Shaping a nanobody against a mycobacterial TIR domain protein

An arginine near the end of the last helix is the landmark of this site, which lies on a TIR domain-containing protein from Mycobacteriaceae. Close by are a tryptophan, a leucine and the chain's short tail. The binder is a nanobody of 117 residues. All structures and binding effects here come from computation, not experiment.

Target: MARRVYFAFDYQDVFKVNQVRRAGQFVGVARSGFLDASQWEKLKLLDRAVIKRTIDTSLINTSVTVVVVGARTASREWVRYELDASIARGNGLLGVYLPGESGHPKPSALERVGAPLFNFDSQRFATWVETAALRAGRL

Starting nanobody: QVQLQESGGGLVQPGGSLRLSCAASGFTFSEFQMRWYRQAPGEEREFVAFITESGGSTNYADSVKGRFTISRDNGKNTLYLQMNSLKPEDTAVYFCVALHFDYPPSWGQGTQVTVSS

A model of the two together, with the target as the first chain:
């Protein structure tokens, strides 16, 4: 079975995030999917408790969380929640900048667990995910 | 090329002890975090213990805490697992794995540990 990877990102970056998640043979999971921002805009109308349950439910079947870092990613409240929930359930953590980008603020959750933040590299991404899983005690 | 070879497995009675070794070659051993995993028949591999690159920090699965001790000798390129107070539930093939983000994870071939009366 393919590894299930949770992607945390700013929904405005979804098209570039698709480039990242397709760099491996993973089943990608996210708060509201990967098509476009319209599903994510509907999330803004939901009660906060519903949003938290959606995230928590989506994380249950995952082993690694990848935060895809753009200019606003570290400041997004729900990205912070996703990373904190990922740590609490023992997922491996890994950060990558959006393809072709660098220098954006690093989410503090990565520092708390000693997780790396890499420039995106399509040839290395799958290896990074598998290593993050094993470093968290997950297969 | 990363090469890992486990040894020291065998048959032991409940309450007994074994010491596993994992000999490493083909890479700079001190730069890699090392882990032990195990796989019982019909089950998925499960985490047992890890040790940081320098040996300064270790961690254990709850099921083995207090009974197993992971260590490494970077001068001999060898990882160890001291297993005390063995139980039938510890019966498994034990694997070492070498982790570095610049390289694909590397697994040894495994060594069988059987705990039986």
């Amino acid at each position: 079975m393919a590894r299930r990877v949770y992607f945390a990102f700013d929904y405005q970056d979804v098209f570039k995030v698709n480039q990242v998640r397709r760099a491996g043979q993973f089943v990608g999971v996210a708060r509201s999917g990967f098509l476009d921002a319209s599903q994510w805009e509907k999330l803004k109308l939901l009660d906060r408790a519903v949003i938290k349950r959606t995230i928590d439910t989506s994380l249950i079947n995952t082993s690694v969380t990848v935060v895809v870092v753009g200019a606003r990613t570290a400041s997004r409240e729900w990205v912070r929640y996703e990373l904190d929930a990922s740590i609490a359930r023992g997922n491996g953590l890994l950060g990558v900048y959006l393809p072709g980008e660098s220098g954006h603020p690093k989410p503090s959750a990565l520092e708390r667990v000693g997780a790396p933040l890499f420039n995106f590299d399509s040839q290395r991404f799958a290896t990074w995910v598998e290593t993050a899983a094993l470093r968290a005690g997950r297969l | 090329q990363v090469q890992l070879q486990e040894s020291g497995g065998g048959l032991v009675q409940p309450g007994g002890s074994l010491r596993l070794s994992c000999a490493a070659s083909g890479f700079t051993f001190s730069e890699f975090q090392m882990r032990w995993y195990r796989q019982a028949p019909g089950e998925e591999r499960e985490f047992v213990a890890f040790i940081t690159e320098s040996g300064g920090s270790t961690n254990y699965a709850d099921s083995v805490k207090g009974r197993f001790t992971i260590s490494r000798d970077n001068g001999k390129n060898t990882l160890y697992l001291q297993m005390n107070s063995l139980k039938p539930e510890d019966t498994a093939v034990y694997f070492c794995v070498a982790l570095h983000f610049d390289y694909p994870p590397s697994w040894g071939q495994g060594t069988q540990v059987t705990v039986s009366s």

Numbering runs sequentially along each chain and follows no antibody scheme. Every mutation is in the nanobody, and each mutant is made from and compared with the working design, the best so far.

At the outset, the nanobody's CDR3 loop lies against the target's helix, from Arg124 to Arg135. Gln33 and Arg35 of CDR1 meet the end of that helix, while framework residues Tyr37, Arg45, Phe47 and Trp107 cover the target's Leu134, Gly137 and Leu139.

Q: Ser57, in CDR2, makes no steady contact with the target. What does Ser57Asp do?

A: Predicted binding is essentially unchanged, and the working design stays. Aspartate finds no partner either, so its charge probably has little to act on.

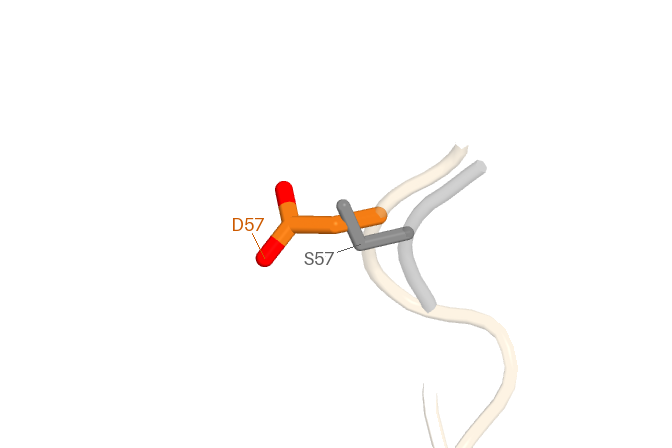
Ser57Asp, with the old side chain gray and the new one orange; target residues, blue in these close-ups, are too distant to appear. Each close-up shows one of several predicted models, with close polar atoms joined by dashes; the description keeps to bonds found in a majority of the models.

Q: Tyr103, in CDR3, only grazes the target's Thr127 and Thr131. How does Tyr103Pro fare?

A: It is predicted to bind far worse and is dropped. The complex has no reliable pose. Such light contacts hardly explain the loss, but proline restricts the backbone and removes its amide hydrogen, which may distort the loop.

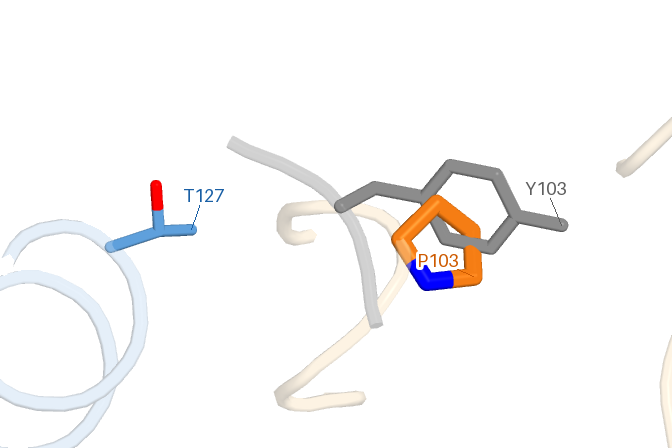
Tyr103Pro beside the target's Thr127.

Q: Phe101, in CDR3, packs against the target's Pro116, Phe118, Trp128, Thr131, Ala132 and Arg135, and makes a backbone hydrogen bond to Trp128. What follows from Phe101Gln?

A: The modelled interaction gets much weaker, with no dependable placement, so Phe101 stays. These target residues form a largely nonpolar pocket, which a flexible, polar glutamine probably fills less well than a flat ring.

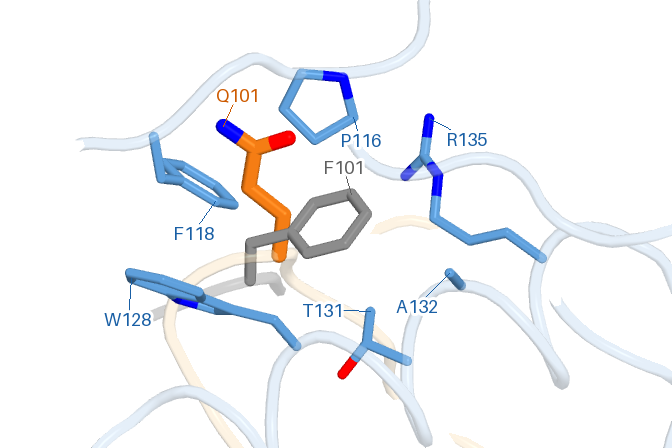
Phe101Gln laid onto the earlier pose, among the target's Pro116, Phe118, Trp128, Thr131, Ala132 and Arg135.

Q: Glu31, in CDR1, has no lasting target contact, while Phe101 occupies that pocket. What about Glu31Lys/Phe101Tyr?

A: Predicted binding is improved, and this becomes the working design. Tyr101 keeps the same packing partners and backbone hydrogen bond, and Lys31 stays clear of the target. Tyrosine preserves the ring, but the contacts do not explain the gain, and neither mutation can be credited alone.

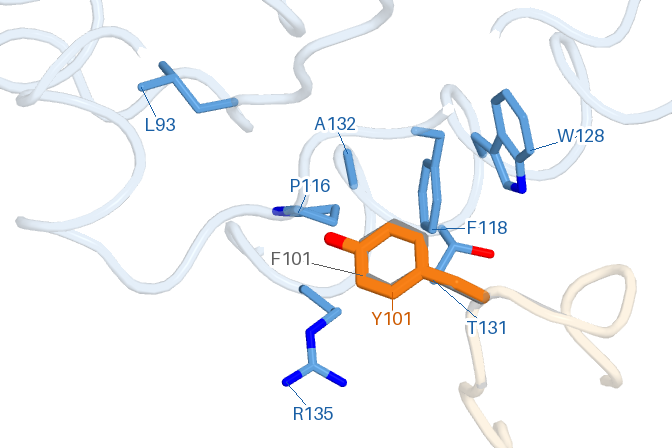
Phe101Tyr with the target's Leu93, Pro116, Phe118, Trp128, Thr131, Ala132 and Arg135.

Q: Arg35 packs on the target's Leu134 and Arg135 and hydrogen-bonds to their backbone, and Tyr101 fills the pocket. What is the effect of Arg35Tyr/Tyr101Ala?

A: A large predicted loss rules it out, and its position on the target is uncertain. Alanine would leave the pocket nearly empty, though a rigid ring at 35 may also fit poorly.

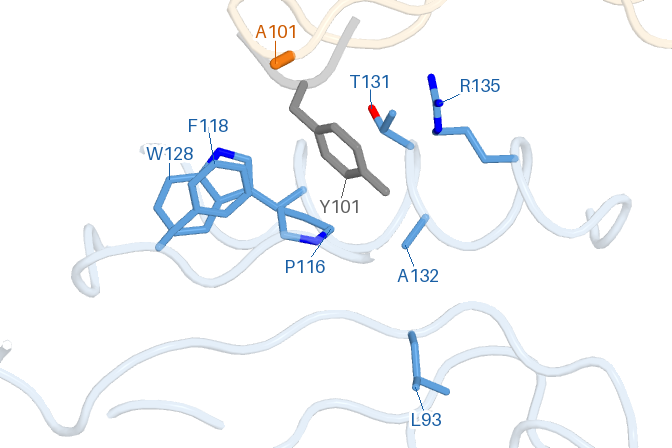
Tyr101Ala laid onto the earlier pose, near the target's Phe118, Trp128 and Arg135.

Q: Tyr101 sits in the pocket, and Pro104 of CDR3 just brushes the target's Thr127. How does Tyr101Phe/Pro104Thr compare?

A: Predicted affinity is much lower, no convincing complex emerges, and the mutant is set aside. Phenylalanine served at 101 in the starting design, so suspicion falls on Thr104, although it is not tested alone. Proline may help hold the loop's shape.

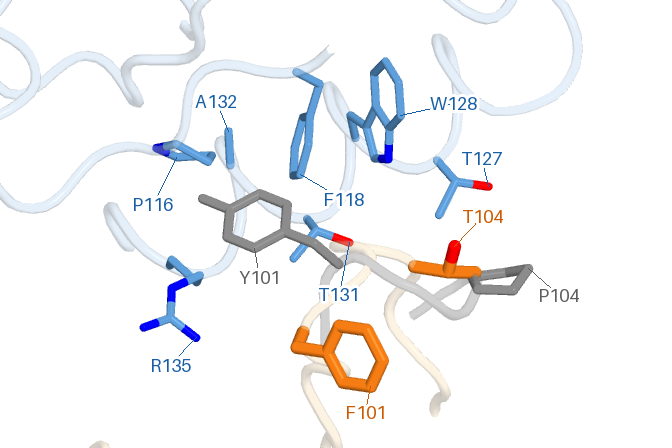
Tyr101Phe/Pro104Thr laid onto the earlier pose, near the target's Phe118, Thr127 and Trp128.

Q: Next to the lightly touching Pro104, Pro105 rests on the target's Glu130 and Leu134. What happens with Pro104Asp/Pro105Ile?

A: This mutant is predicted to bind far worse, so both prolines remain. Its pose is unresolved. Replacing consecutive prolines could loosen CDR3, and aspartate might also be repelled by the target's Glu130.

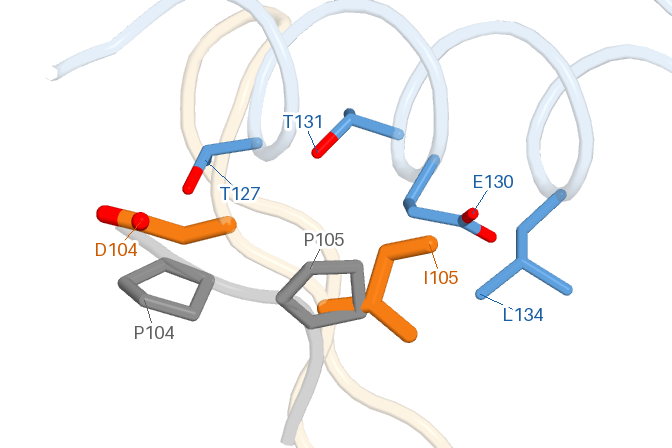
Pro104Asp/Pro105Ile laid onto the earlier pose, with the target's Thr127, Glu130, Thr131 and Leu134.

Q: Beside Tyr101 in its pocket, the nanobody's Asp102 forms a salt bridge with the target's Arg124. What does Tyr101His/Asp102Thr bring?

A: Predicted binding is sharply reduced, and the pair is discarded. No trustworthy arrangement is found. Histidine is smaller and more polar than tyrosine, and threonine cannot form a salt bridge, so either could contribute.

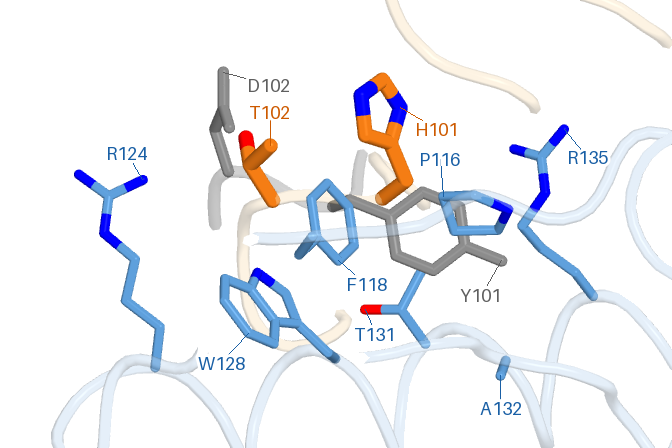
Tyr101His/Asp102Thr laid onto the earlier pose, near the target's Phe118, Arg124 and Trp128.

Q: Tyr101 packs in the pocket, and Pro104 skims the target's Thr127. Where does Tyr101Glu/Pro104Tyr lead?

A: It leads to a large predicted loss and is not kept. The binding mode is uncertain. Burying a carboxylate among nonpolar groups is usually costly, and losing the proline may add to that cost.

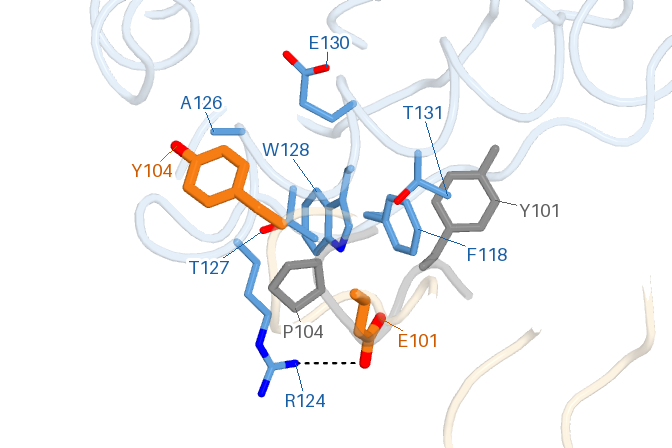
Tyr101Glu/Pro104Tyr near the target's Phe118, Arg124, Thr127, Trp128, Glu130 and Thr131.

Q: His100, in CDR3, has only faint contact with the target's Thr131. What does His100Ser change?

A: The modelled interaction is about as strong as before, so His100 stays. Ser100 makes a backbone hydrogen bond to Thr131, while Tyr101 loses its packing on the target's Ala132. These small shifts may offset each other.

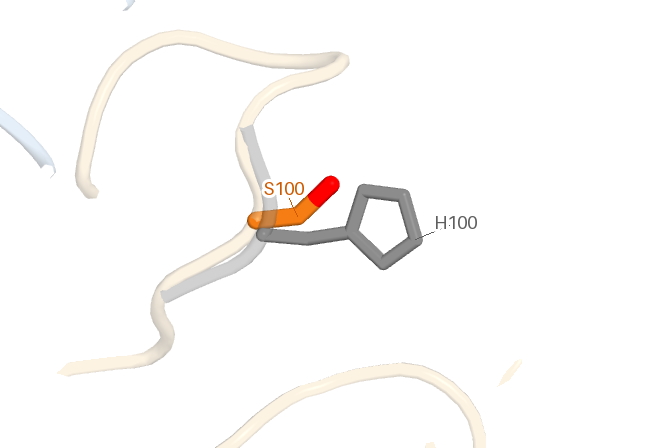
His100Ser, with no target residue near enough to be drawn.

Q: Arg35 holds the backbone of the target's Leu134 and Arg135, and Tyr101 lies against its Phe118 and Trp128. How does Arg35Trp/Tyr101Val do?

A: Predicted affinity falls steeply, and the working design stands. The mutant cannot be placed with confidence. Valine is nonpolar but probably too short for the pocket, and tryptophan may crowd the helix end; the two effects cannot be separated.

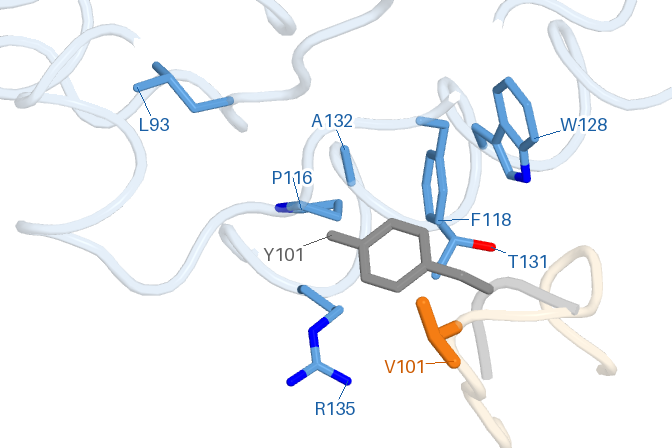
Tyr101Val laid onto the earlier pose, near the target's Pro116, Phe118, Trp128 and Arg135.

Q: In the working design, Glu53 of CDR2 forms a salt bridge with the target's Arg135, and Tyr103 lightly meets its Thr127 and Thr131. What comes of Glu53Asp/Tyr103Met?

A: The modelled interaction becomes far weaker, and neither mutation is adopted. The pose is unreliable. Aspartate keeps the charge but may fall short of Arg135. Alternatively, the ring at 103 may support the loop, which would also fit the earlier proline result.

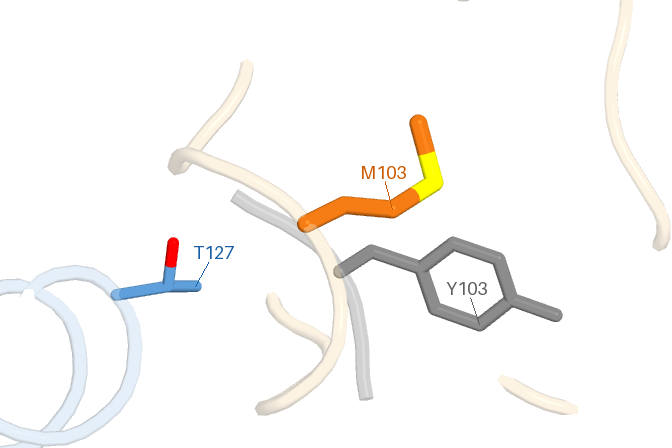
Tyr103Met beside the target's Thr127.

Q: Glu53 and the pocket residue Tyr101 both touch the target's Arg135. What is the result of Glu53Tyr/Tyr101Gln?

A: The mutant is predicted to bind much worse and is rejected, with no clear binding geometry. Glutamine at 101 already gave a large predicted loss by itself, so this says little about giving up the salt bridge.

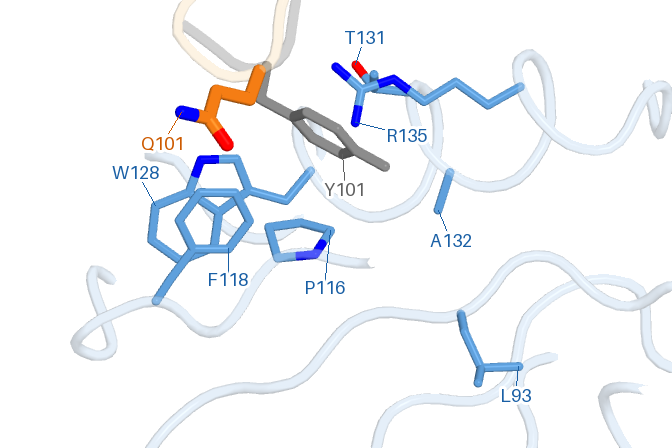
Tyr101Gln near the target's Pro116, Phe118, Trp128 and Arg135.

Q: Pro105 lies against the target's Glu130 and Leu134. What does Pro105Val do?

A: Predicted binding is greatly reduced and the placement becomes doubtful, so proline is retained. Valine is similar in size and also nonpolar, which suggests that proline's ring and its constraint on the backbone are what matter.

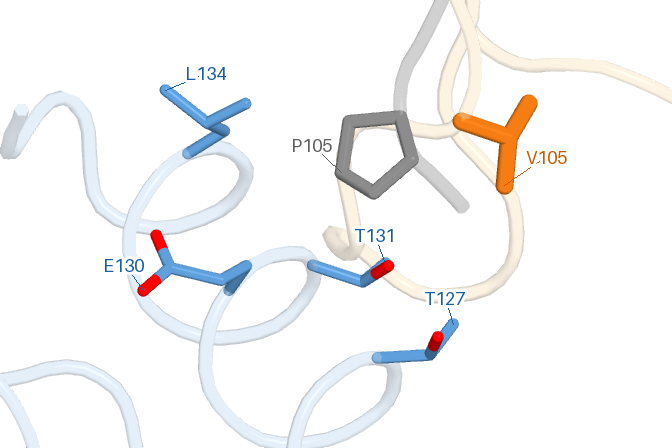
Pro105Val laid onto the earlier pose, with the target's Thr127, Glu130, Thr131 and Leu134.

Q: In CDR1, Phe29 makes no steady target contact, and Gln33 packs on the target's Arg135. How does Phe29Leu/Gln33Ala turn out?

A: There is a predicted gain, making this the working design. Leu29 remains off the interface, and Ala33 hardly reaches Arg135. The nanobody's Arg35 stops packing on the target's Leu134 and Arg135 and picks up Gly137. A smaller residue at 33 may give the helix end room, but Leu29 could contribute by reshaping CDR1.

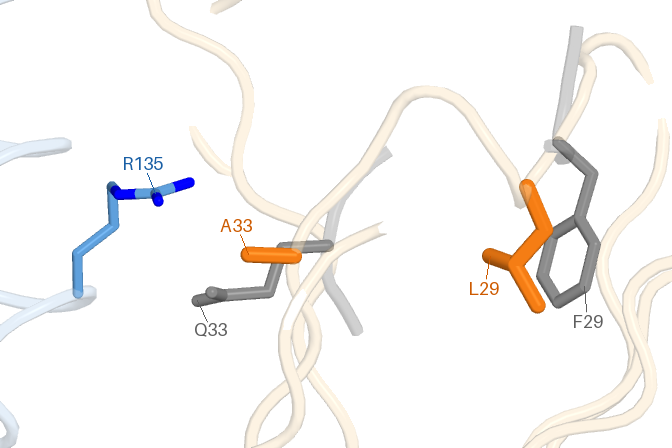
Phe29Leu/Gln33Ala with the target's Arg135.

Q: Arg35 now packs on the target's Ala136 and Gly137 and still hydrogen-bonds to the backbone of Leu134 and Arg135. What about Arg35Gly?

A: Predicted affinity is higher, and Gly35 joins the working design. It makes no steady target contact, and Pro105 loses its packing on the target's Glu130, so the contacts alone do not explain the gain. Perhaps arginine's bulk, or its positive charge near the target's Arg135, costs more than its hydrogen bonds repay.

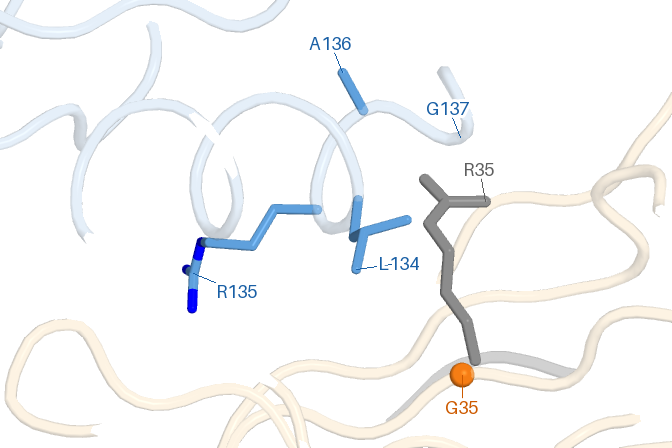
Arg35Gly with the target's Leu134, Arg135, Ala136 and Gly137.

Q: Tyr101 still fills the pocket, and Pro104 scarcely reaches the target's Thr127. What follows from Tyr101His/Pro104Leu?

A: The modelled interaction gets much weaker, and the mutant is abandoned. His101 keeps the backbone hydrogen bond to the target's Trp128 but packs only on Phe118, while Leu104 packs on Thr127. That added contact probably cannot offset a poorly filled pocket and a looser loop.

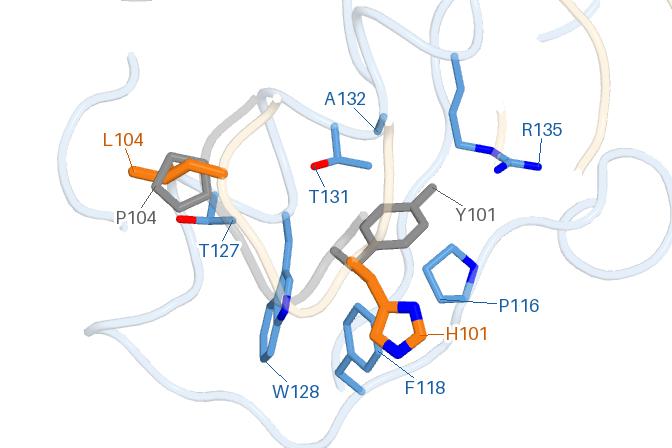
Tyr101His/Pro104Leu near the target's Phe118, Thr127, Trp128 and Arg135.

Q: Leu99, in CDR3, packs on the target's Leu134 and Arg135, and Asp102 now only brushes its Arg124. How does Leu99Val/Asp102Glu compare?

A: It is predicted to bind worse, so the working design is kept. Val99 holds the same partners and adds the target's Thr131, and Glu102 forms a salt bridge with Arg124. These added contacts leave the loss unexplained. Valine may fit less snugly, or an exposed salt bridge may not repay the cost of ordering a longer side chain.

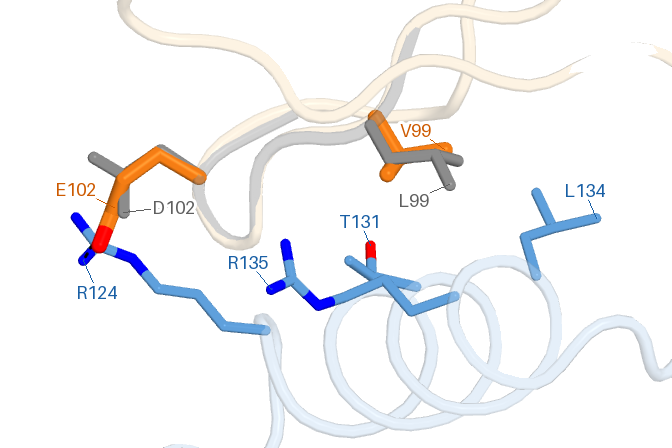
Leu99Val/Asp102Glu with the target's Arg124, Thr131, Leu134 and Arg135.

The best design overall carries Phe29Leu/Glu31Lys/Gln33Ala/Arg35Gly/Phe101Tyr. It is predicted to bind far better than the starting nanobody, and its interface is modelled with confidence.

Final nanobody: QVQLQESGGGLVQPGGSLRLSCAASGFTLSKFAMGWYRQAPGEEREFVAFITESGGSTNYADSVKGRFTISRDNGKNTLYLQMNSLKPEDTAVYFCVALHYDYPPSWGQGTQVTVSS

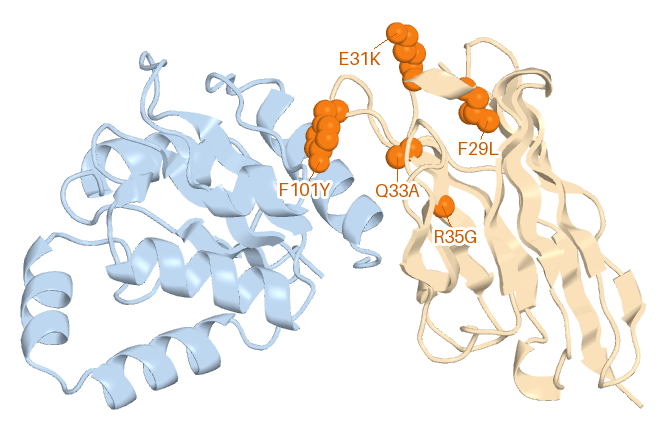
The final complex, with the target pale blue, the nanobody pale orange and the side chains that differ from the start as orange spheres.

Against this target, the predictions favor tyrosine or phenylalanine at nanobody position 101, filling the pocket around the target's Phe118 and Trp128 and making a backbone hydrogen bond to Trp128. They favor flanking the target's Arg135 with nonpolar Leu99 and Phe50 and acidic Glu53, with small residues nearby: glycine at 35 and, less certainly, alanine at 33. The target's Leu134 is covered by Leu99, Pro105, Trp107 and Tyr37, which also hydrogen-bonds to its backbone. Tyr37, Arg45, Phe47 and Trp107 hold the target's tail at Gly137 and Leu139, although these framework positions are never varied.

The predictions argue against small, charged or strongly polar replacements at 101, and against disturbing Tyr103, Pro104 and Pro105, though the evidence at 104 comes only from paired mutations. They also caution against adding contacts for their own sake: a mutant with a new salt bridge is predicted to bind worse, while one that gives up hydrogen bonds is predicted to bind better.